# Minibinder variants against a Chlamydia protein

The target was the type I restriction enzyme R protein N-terminal domain-containing protein from Chlamydia.

Target sequence: MSLLNLPSSQDSASEDSTSQSQIFDPIRNRELVSTPEEKVRQRLLSFLMHKLNYPKKLIIIEKELKTLFPLLMRKGTLIPKRRPDILIITPPTYTDAQGNTHNLGDPKPLLLIECKALAVNQNALKQLLSYNYSIGATCIAMAGKHSQVSALFNPKTQTLDFYPGLPEYSQLLNYFISLNL

Starting minibinder: IKIPSNFSEELRELLLAMLSAMGGNEDSDEFVPPVGDTPIYAVVSEEGKFFRVRFYKSEEDREAYIRSQ

Here is the predicted structure of the unmutated complex.
């Protein structure tokens, strides 16, 4: 949708086709219709960037997994033609609090978040979250209006540990690095 | 699957939605993933401040783990 109808000086009392306000998406750099569901996602994105310290450049919104991780397609594993609501990838390098620099290589799925308010196809949602086990994202999460549940995957023990909330960026990266040992 | 009672209503709903999406349900320890058709067997336990699901590729491995606890 073009920004041509952005109500920068428009009378807010209008109830015609502009009764819904616009909300800016800093990840996709565009104005969106401010539905209740999009407000939840944008609040979550702000929380991720400003409270949990996730770098904006690592946040990907509604991109198909096969486009992002073509090497997984070469392993003969069926990857669903689905896009997560929010995906955060690993950086190429990371310097921890001790000053040690880690080379992490190609981007890997670090945090996959599905927003319950945006869930539209239960079958596609089941495929996406179930495939995360085979794709190996370090953390998968589901977000509601005010809360989140996250699950940390440990491939060595084949476990998912479920926690209220979302992990902070450096905490999750340190966990990711610990699993590669 | 037994969900800790200290979870709020929204947290419980989110957890159940995640478990269901991964092929689980609250009445069974068997996980049936939507892709791959092969069931994934699970044990659910409370681990202090977190909730753990441990997966197995066979019922025999799951039963062996349970016996070792």
């Amino acid at each position: 949708m073009s920004l041509l109808n952005l109500p920068s000086s428009q009378d807010s009392a209008s109830e015609d086709s502009t009764s819904q306000s616009q909300i800016f998406d800093p990840i996709r750099n565009r104005e969106l219709v401010s539905t209740p569901e999009e407000k939840v996602r944008q609040r979550l994105l702000s929380f991720l960037m400003h409270k949990l310290n996730y770098p904006k450049k690592l946040i990907i919104i509604e991109k198909e997994l096969k486009t992002l991780f073509p090497l997984l397609m070469r392993k003969g594993t069926l990857i669903p033609k689905r896009r997560p609501d929010i995906l955060i990838i690993t950086p190429p390098t990371y310097t921890d609090a001790q000053g040690n620099t880690h080379n992490l290589g190609d981007p890997k799925p670090l945090l996959l978040i599905e927003c319950k308010a945006l869930a539209v196809n239960q079958n596609a949602l089941k495929q996406l979250l179930s495939y995360n086990y085979s794709i190996g994202a370090t953390c998968i999460a589901m977000a509601g209006k005010h809360s989140q549940v996250s699950a940390l995957f440990n491939p060595k023990t084949q476990t998912l540990d479920f926690y209220p909330g979302l992990p902070e960026y450096s905490q999750l990266l340190n966990y990711f690095i610990s699993l590669n040992l | 699957i037994k969900i800790p009672s200290n979870f709020s209503e929204e947290l419980r709903e989110l957890l159940l939605a995640m478990l269901s999406a991964m092929g689980g349900n609250e009445d069974s320890d068997e996980f049936v993933p939507p892709v791959g058709d092969t069931p994934i067997y699970a044990v659910v336990s409370e681990e202090g401040k977190f909730f753990r699901v441990r997966f197995y590729k066979s019922e025999e491995d799951r039963e062996a783990y349970i016996r070792s606890q």

All structures and outcomes here were computed, and none was measured experimentally.

## 1. Arg52Phe

When Arg52Phe was put into the starting binder, predicted affinity fell. Arg52, on the binder's third strand, had rested against target Thr159 and formed a salt bridge with Asp161. The mutant could not be placed reliably, so losing arginine's charged, hydrogen-bonding tip was only a plausible cause. The start remained the current lead.

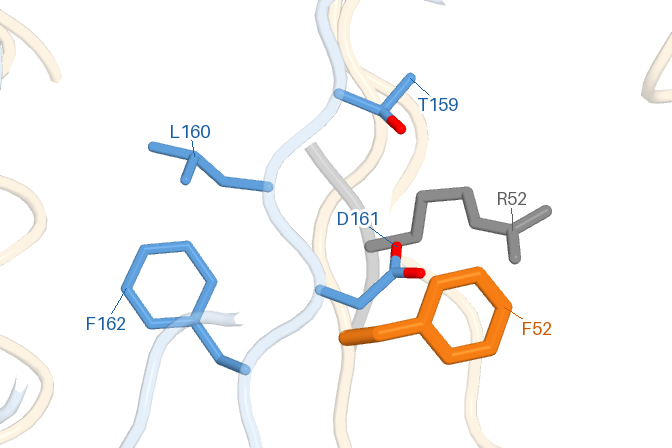
Arg52Phe, with the old side chain in gray, the new one in orange and target Thr159 through Phe162 in blue. Only one of the repeated predictions is pictured each time, with dashes for its possible hydrogen bonds; the discussion ignores those that don't recur across predictions.

## 2. Phe51Asp

Phe51Asp on the target: a large predicted impairment. Binder Phe51 had paired backbone to backbone with target Phe162 and packed against it. No dependable pose emerged, but aspartate, charged and a poor strand former, probably suited this hydrophobic strand pairing badly. The mutation was dropped.

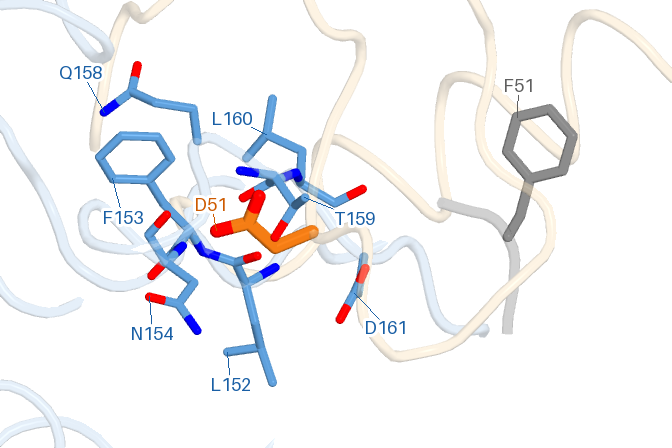
Phe51Asp laid onto the earlier design's pose, with target Leu152 through Asn154 and Gln158 through Asp161.

## 3. Glu10Gln + Val53Trp

With Glu10Gln + Val53Trp, modelled binding weakened. Glu10, on the binder's first helix, had hydrogen-bonded to the target loop from Lys145 to Ser147. Binder Val53, on the third strand, had paired with target Leu160 and touched Phe162. Tryptophan may have crowded that pairing, but the pose was uncertain and neither mutation was isolated. Both were dropped.

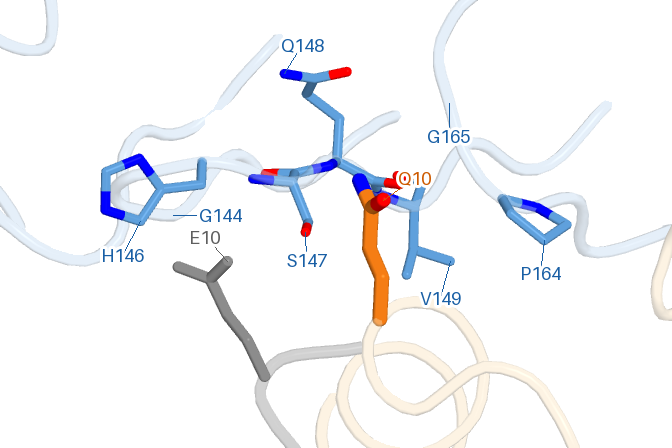
Glu10Gln laid onto the earlier design's pose, near target Gly144, His146 and Ser147.

## 4. Leu14Ser

When Leu14Ser entered the first helix, expected affinity held about level. Leu14 had lain against target Lys116, Met142, Val149 and their neighbors. The binder shifted, and serine hydrogen-bonded to the backbone of target Val120. Binder Glu10 lost loop contacts while binder Phe7 reached target Phe162 and Tyr163, so gains may have offset losses. The current lead stayed.

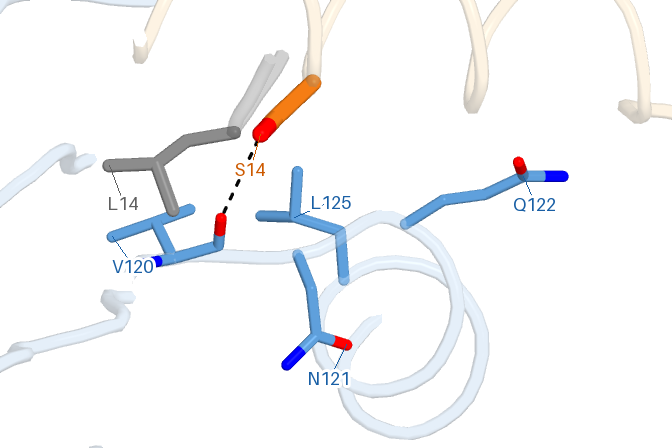
Leu14Ser, with the old binder laid onto the new pose, beside target Val120, Asn121, Gln122 and Leu125.

## 5. Leu11Gln

Leu11Gln on the target: a large predicted improvement. This first-helix position kept its packing against target Ser147, Val149 and Pro164 and added a hydrogen bond to the Gln148 backbone. Glutamine apparently supplied both the length to pack and an amide to anchor the helix.

Elsewhere, binder Phe7 gained target Val149 and Tyr163, binder Phe55 gained target Phe153, and binder Met22 lost target Phe162. This design became the current lead.

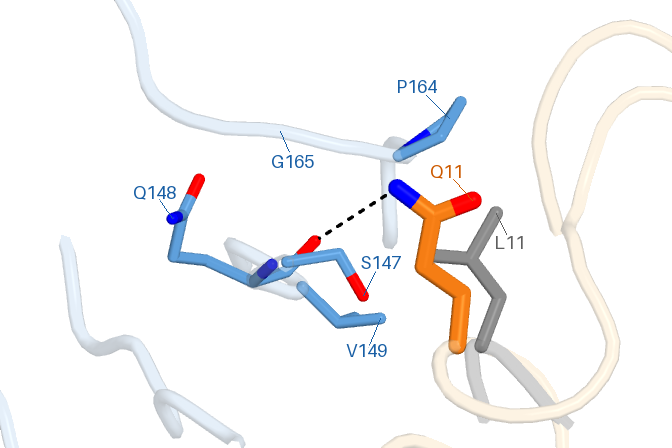
Leu11Gln beside target Ser147, Gln148, Val149 and Pro164.

## 6. Leu14Phe + Phe51Val

With Leu14Phe + Phe51Val, predicted binding improved. Binder Phe14 covered the same target patch as leucine, including Lys116, Met142 and Val149, perhaps filling it better. Binder Val51, a good strand former, kept the backbone bond to target Phe162 but gave up the packing. Binder Glu10 also lost its contacts with target Gly144 through His146. Neither mutation could be credited alone, and both were carried forward.

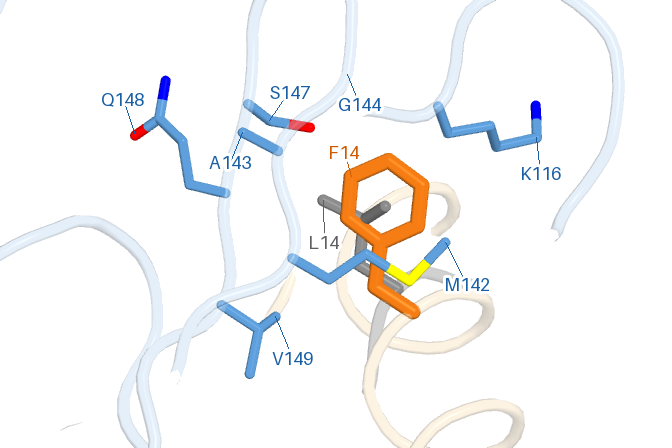
Leu14Phe among target Lys116, Met142 through Gly144 and Ser147 through Val149.

## 7. Ala21Gly + Arg52Lys

When Ala21Gly + Arg52Lys went into the binder, computed affinity fell sharply. Ala21, on the first helix, had nestled against target Leu125 and Lys126, whereas glycine made no lasting contact. Binder Lys52 kept the salt bridge to target Asp161, and binder Met18 lost target Leu129. Glycine may have left a gap and loosened the helix, though this design could not separate the mutations. Neither was kept.

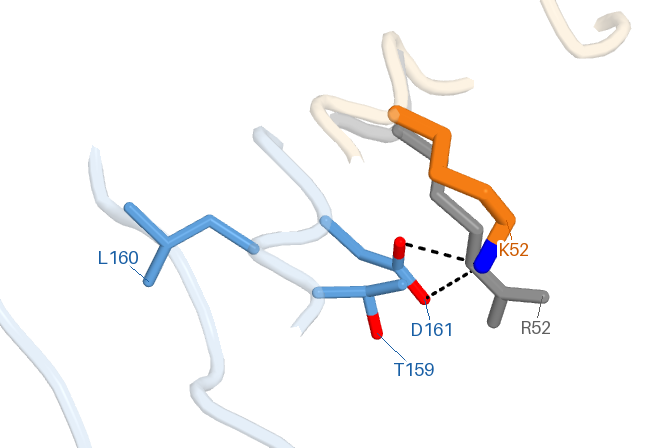
Arg52Lys beside target Thr159, Leu160 and Asp161.

## 8. Phe55Ser

Phe55Ser on the target: a predicted impairment. Serine preserved the third strand's backbone bond to target Gln158 but lost the ring's packing against Gln158 and Leu160. Binder Met18 also traded target Leu129 for Ile140. The strand pairing seemed to benefit from hydrophobic cover, and Phe55 stayed.

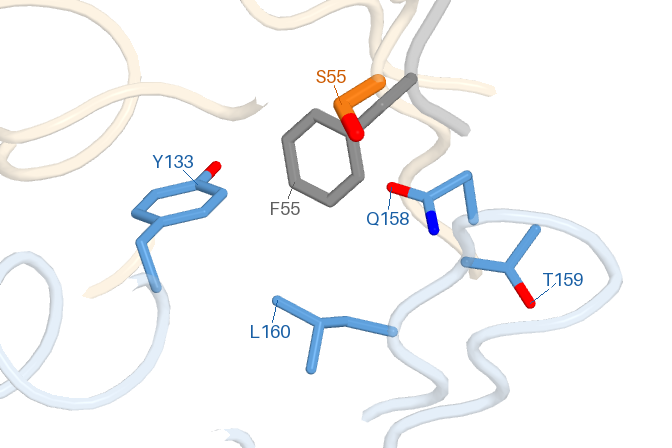
Phe55Ser near target Tyr133, Gln158, Thr159 and Leu160.

## 9. Arg52His

With Arg52His, modelled binding weakened. Histidine still touched target Thr159, but a hydrogen bond replaced the salt bridge to Asp161. Binder Met18 lost target Leu129 and Val149 while gaining Ile140. The shorter, mostly neutral side chain was probably a poorer partner for aspartate, and it was discarded.

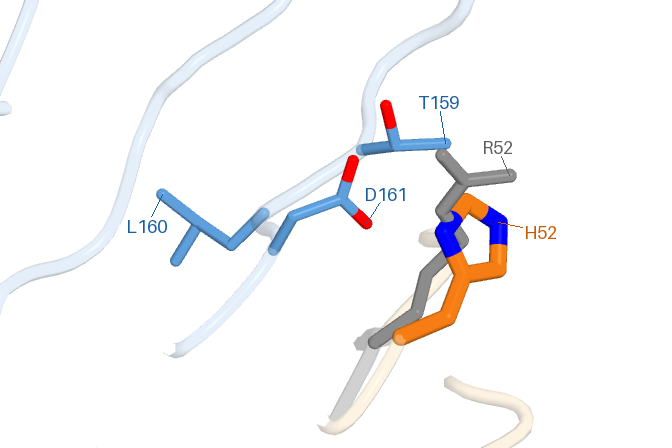
Arg52His beside target Thr159, Leu160 and Asp161.

## 10. Arg54Glu

When Arg54Glu was placed in the third strand, predicted affinity dropped. Both side chains lay against target Thr159, so the contacts did not explain the result. Reversing the charge near a target strand bearing Asp161 may have been unfavorable. Arg54 was retained.

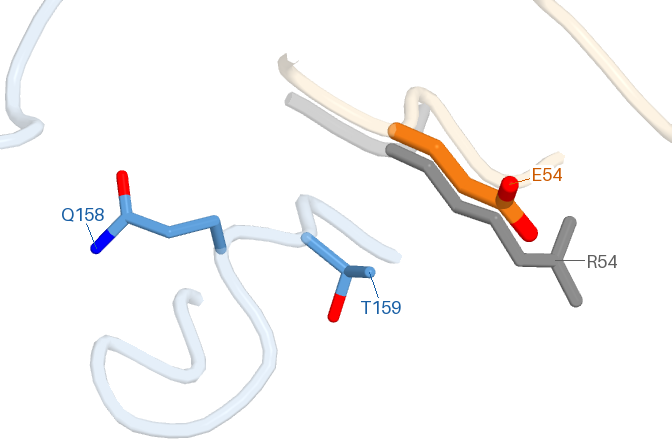
Arg54Glu next to target Gln158 and Thr159.

## 11. Phe7Tyr

Phe7Tyr on the target: a computed impairment. This binder loop residue still packed against target Val149, Tyr163 and Pro164, and added hydrogen bonds to the Phe162 and Tyr163 backbones. Those gains left the decline unexplained, although stripping water from a hydroxyl can cost more than its new bonds repay. Phe7 stayed.

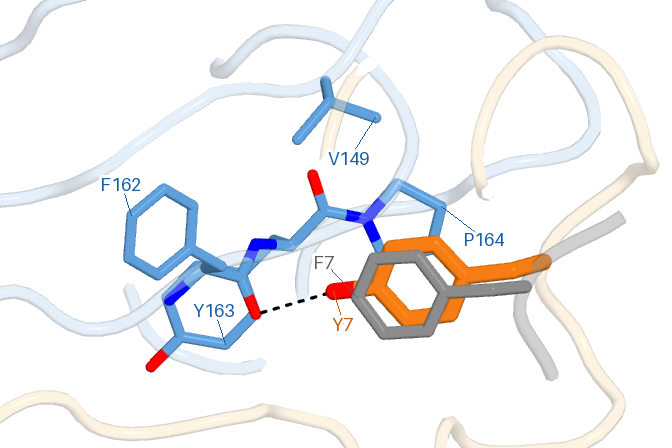
Phe7Tyr among target Val149, Phe162, Tyr163 and Pro164.

## 12. Arg52Lys

With Arg52Lys alone, expected binding weakened. Lysine kept the contact with target Thr159 and the salt bridge to Asp161, and binder Val35 gained target Tyr133, so no lost contact accounted for it. Arginine's reach and flat guanidinium group probably mattered beyond charge. The decline was milder than in design 7, suggesting that Ala21Gly had added harm there. The current lead stood.

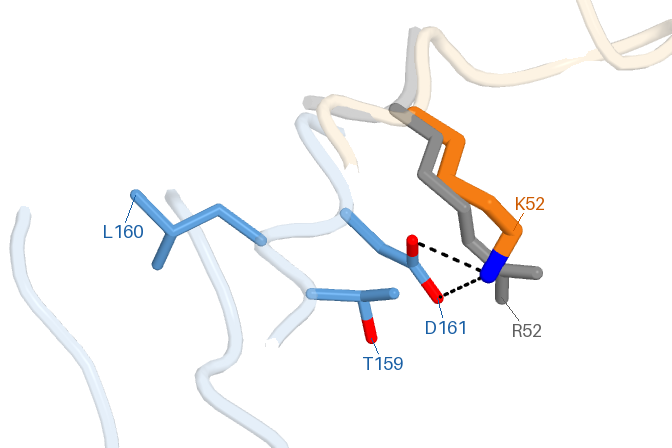
Arg52Lys with target Thr159 through Asp161.

## 13. Glu10Tyr

When Glu10Tyr was put into the binder, modelled affinity roughly held. In the current lead, Glu10 retained only its hydrogen bonding to target Ser147. Tyrosine merely grazed that serine, and binder Gln11 stopped packing against it. Position 10 appeared to contribute little in this background, and the mutation was not adopted.

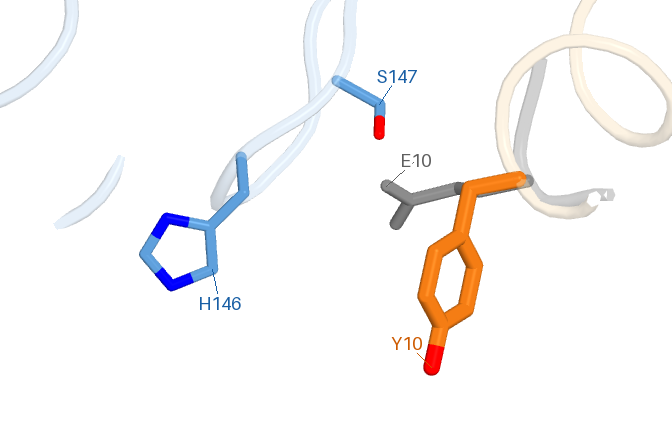
Glu10Tyr near target His146 and Ser147.

## 14. Gln11Thr

Gln11Thr on the target: a predicted impairment. Threonine touched only target Val149, losing Ser147, Pro164 and the hydrogen bond to the Gln148 backbone, although binder Asn6 picked up target Pro164. Polarity without glutamine's reach seemed insufficient, and Gln11 stayed.

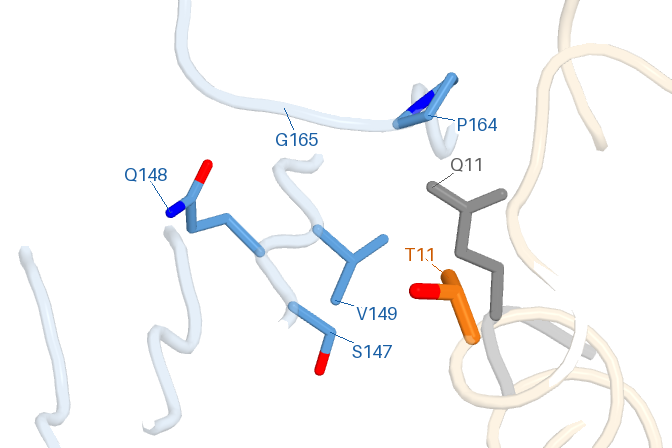
Gln11Thr beside target Ser147, Gln148, Val149 and Pro164.

## 15. Pro33His

With Pro33His, computed binding improved. Proline, on the binder's first strand, had made no consistent target contact. Histidine hydrogen-bonded to the backbone of target Leu129 and leaned on Ser130, while binder Met18 gained target Ile140 and binder Val35 gained target Tyr133. The benefit probably came from extending the interface along this target helix. This design became the current lead.

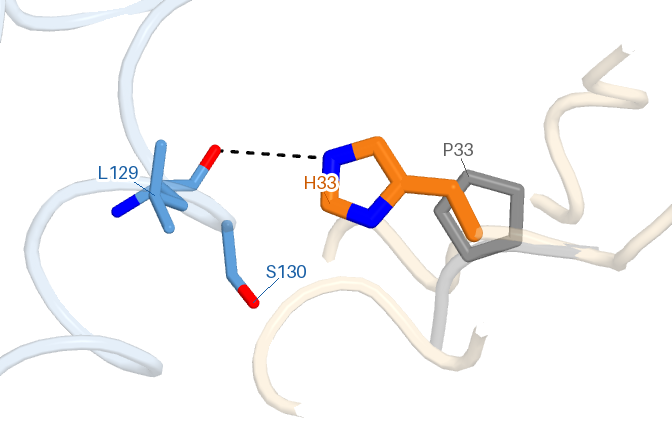
Pro33His next to target Leu129 and Ser130.

## 16. Phe55Asn

When Phe55Asn went into the binder, predicted affinity fell steeply. Asparagine kept the backbone bond to target Gln158 and touched Tyr133, but no longer packed against Gln158 or Leu160. Despite some gains elsewhere, binder Met22 lost target Phe162 and binder Ile40 lost target Tyr133. As with serine, a smaller polar group seemed unable to replace the ring. The mutation was dropped.

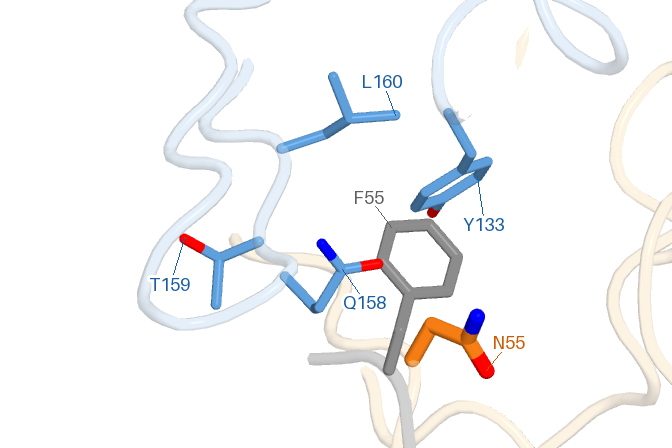
Phe55Asn near target Tyr133, Gln158, Thr159 and Leu160.

## 17. Ala21Ser + Phe50Met

Ala21Ser + Phe50Met on the target: a large modelled impairment. Binder Ser21 still met target Leu125 and Lys126, and Met50, in a binder loop, still met target Asp161 and Tyr163, so these contacts explained little. Binder Met18 lost target Leu129 and Met142, hinting at disturbed helix packing. A hydroxyl in a tight space or the missing ring could have been responsible. Neither mutation was isolated or kept.

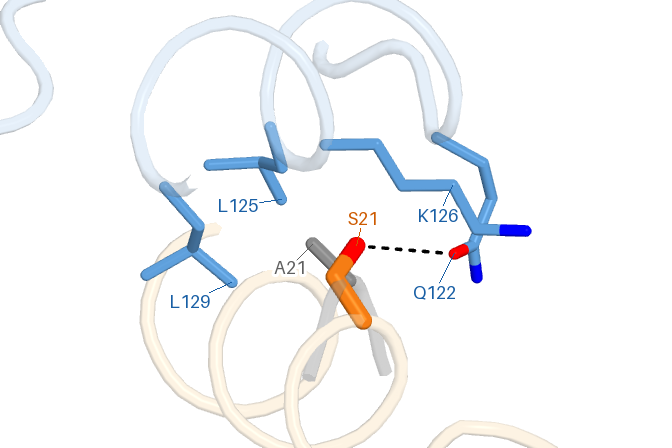
Ala21Ser among target Gln122, Leu125, Lys126 and Leu129.

## 18. Met22Ser

With Met22Ser, predicted binding weakened greatly. From the first helix, methionine had spanned target Leu129, Leu160 and Phe162, whereas serine only brushed Leu129. Binder Phe14, Met18 and Val35 also lost contacts. The small polar side chain probably left a hydrophobic hollow between the target's helix and strand unfilled. Met22 stayed.

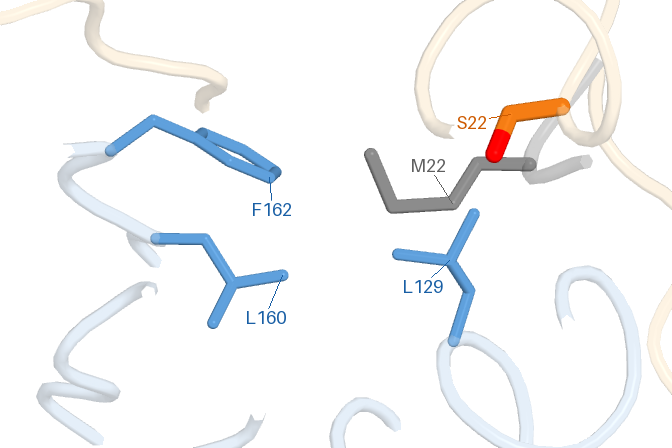
Met22Ser beside target Leu129, Leu160 and Phe162.

## The best design and what the target favored

Design 15 ranked best, carrying Leu11Gln + Leu14Phe + Pro33His + Phe51Val. Its predicted binding was far better than the start's, and its interface was modelled with confidence.

Final sequence: IKIPSNFSEEQREFLLAMLSAMGGNEDSDEFVHPVGDTPIYAVVSEEGKFVRVRFYKSEEDREAYIRSQ

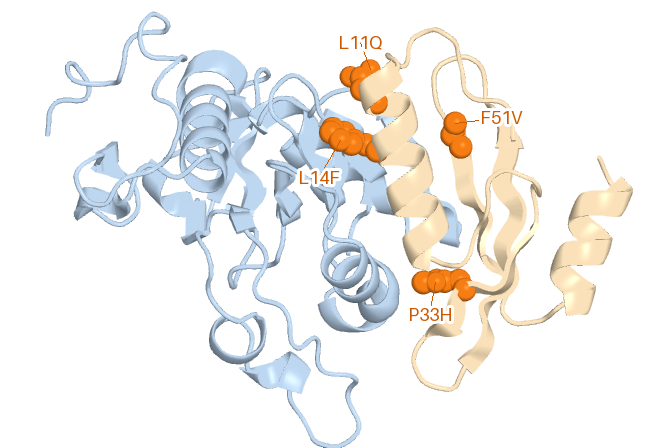
The whole final complex, with the target in pale blue, the binder in pale orange and side chains that differ from the start as orange spheres.

The predictions favored a binder helix with a largely hydrophobic face: Phe14 and Met18 over target Met142 and Val149, a compact Ala21 against target Leu125 and Lys126, and a long Met22 reaching target Leu129 and Phe162. Polar side chains helped at binder Gln11 and His33, which reached the target backbone, while position 10 tolerated tyrosine.

They also favored a binder strand paired with target Gln158 through Phe162, with hydrophobic strand formers at 51 and 53, arginine at 52 facing target Asp161, and phenylalanine at 55 covering target Leu160. They weighed against acidic residues at binder positions 51 and 54, small polar ones at 22 and 55, threonine at 11, tyrosine at 7, and even lysine at 52. Glycine and serine at 21 also looked risky, though each appeared only alongside another mutation.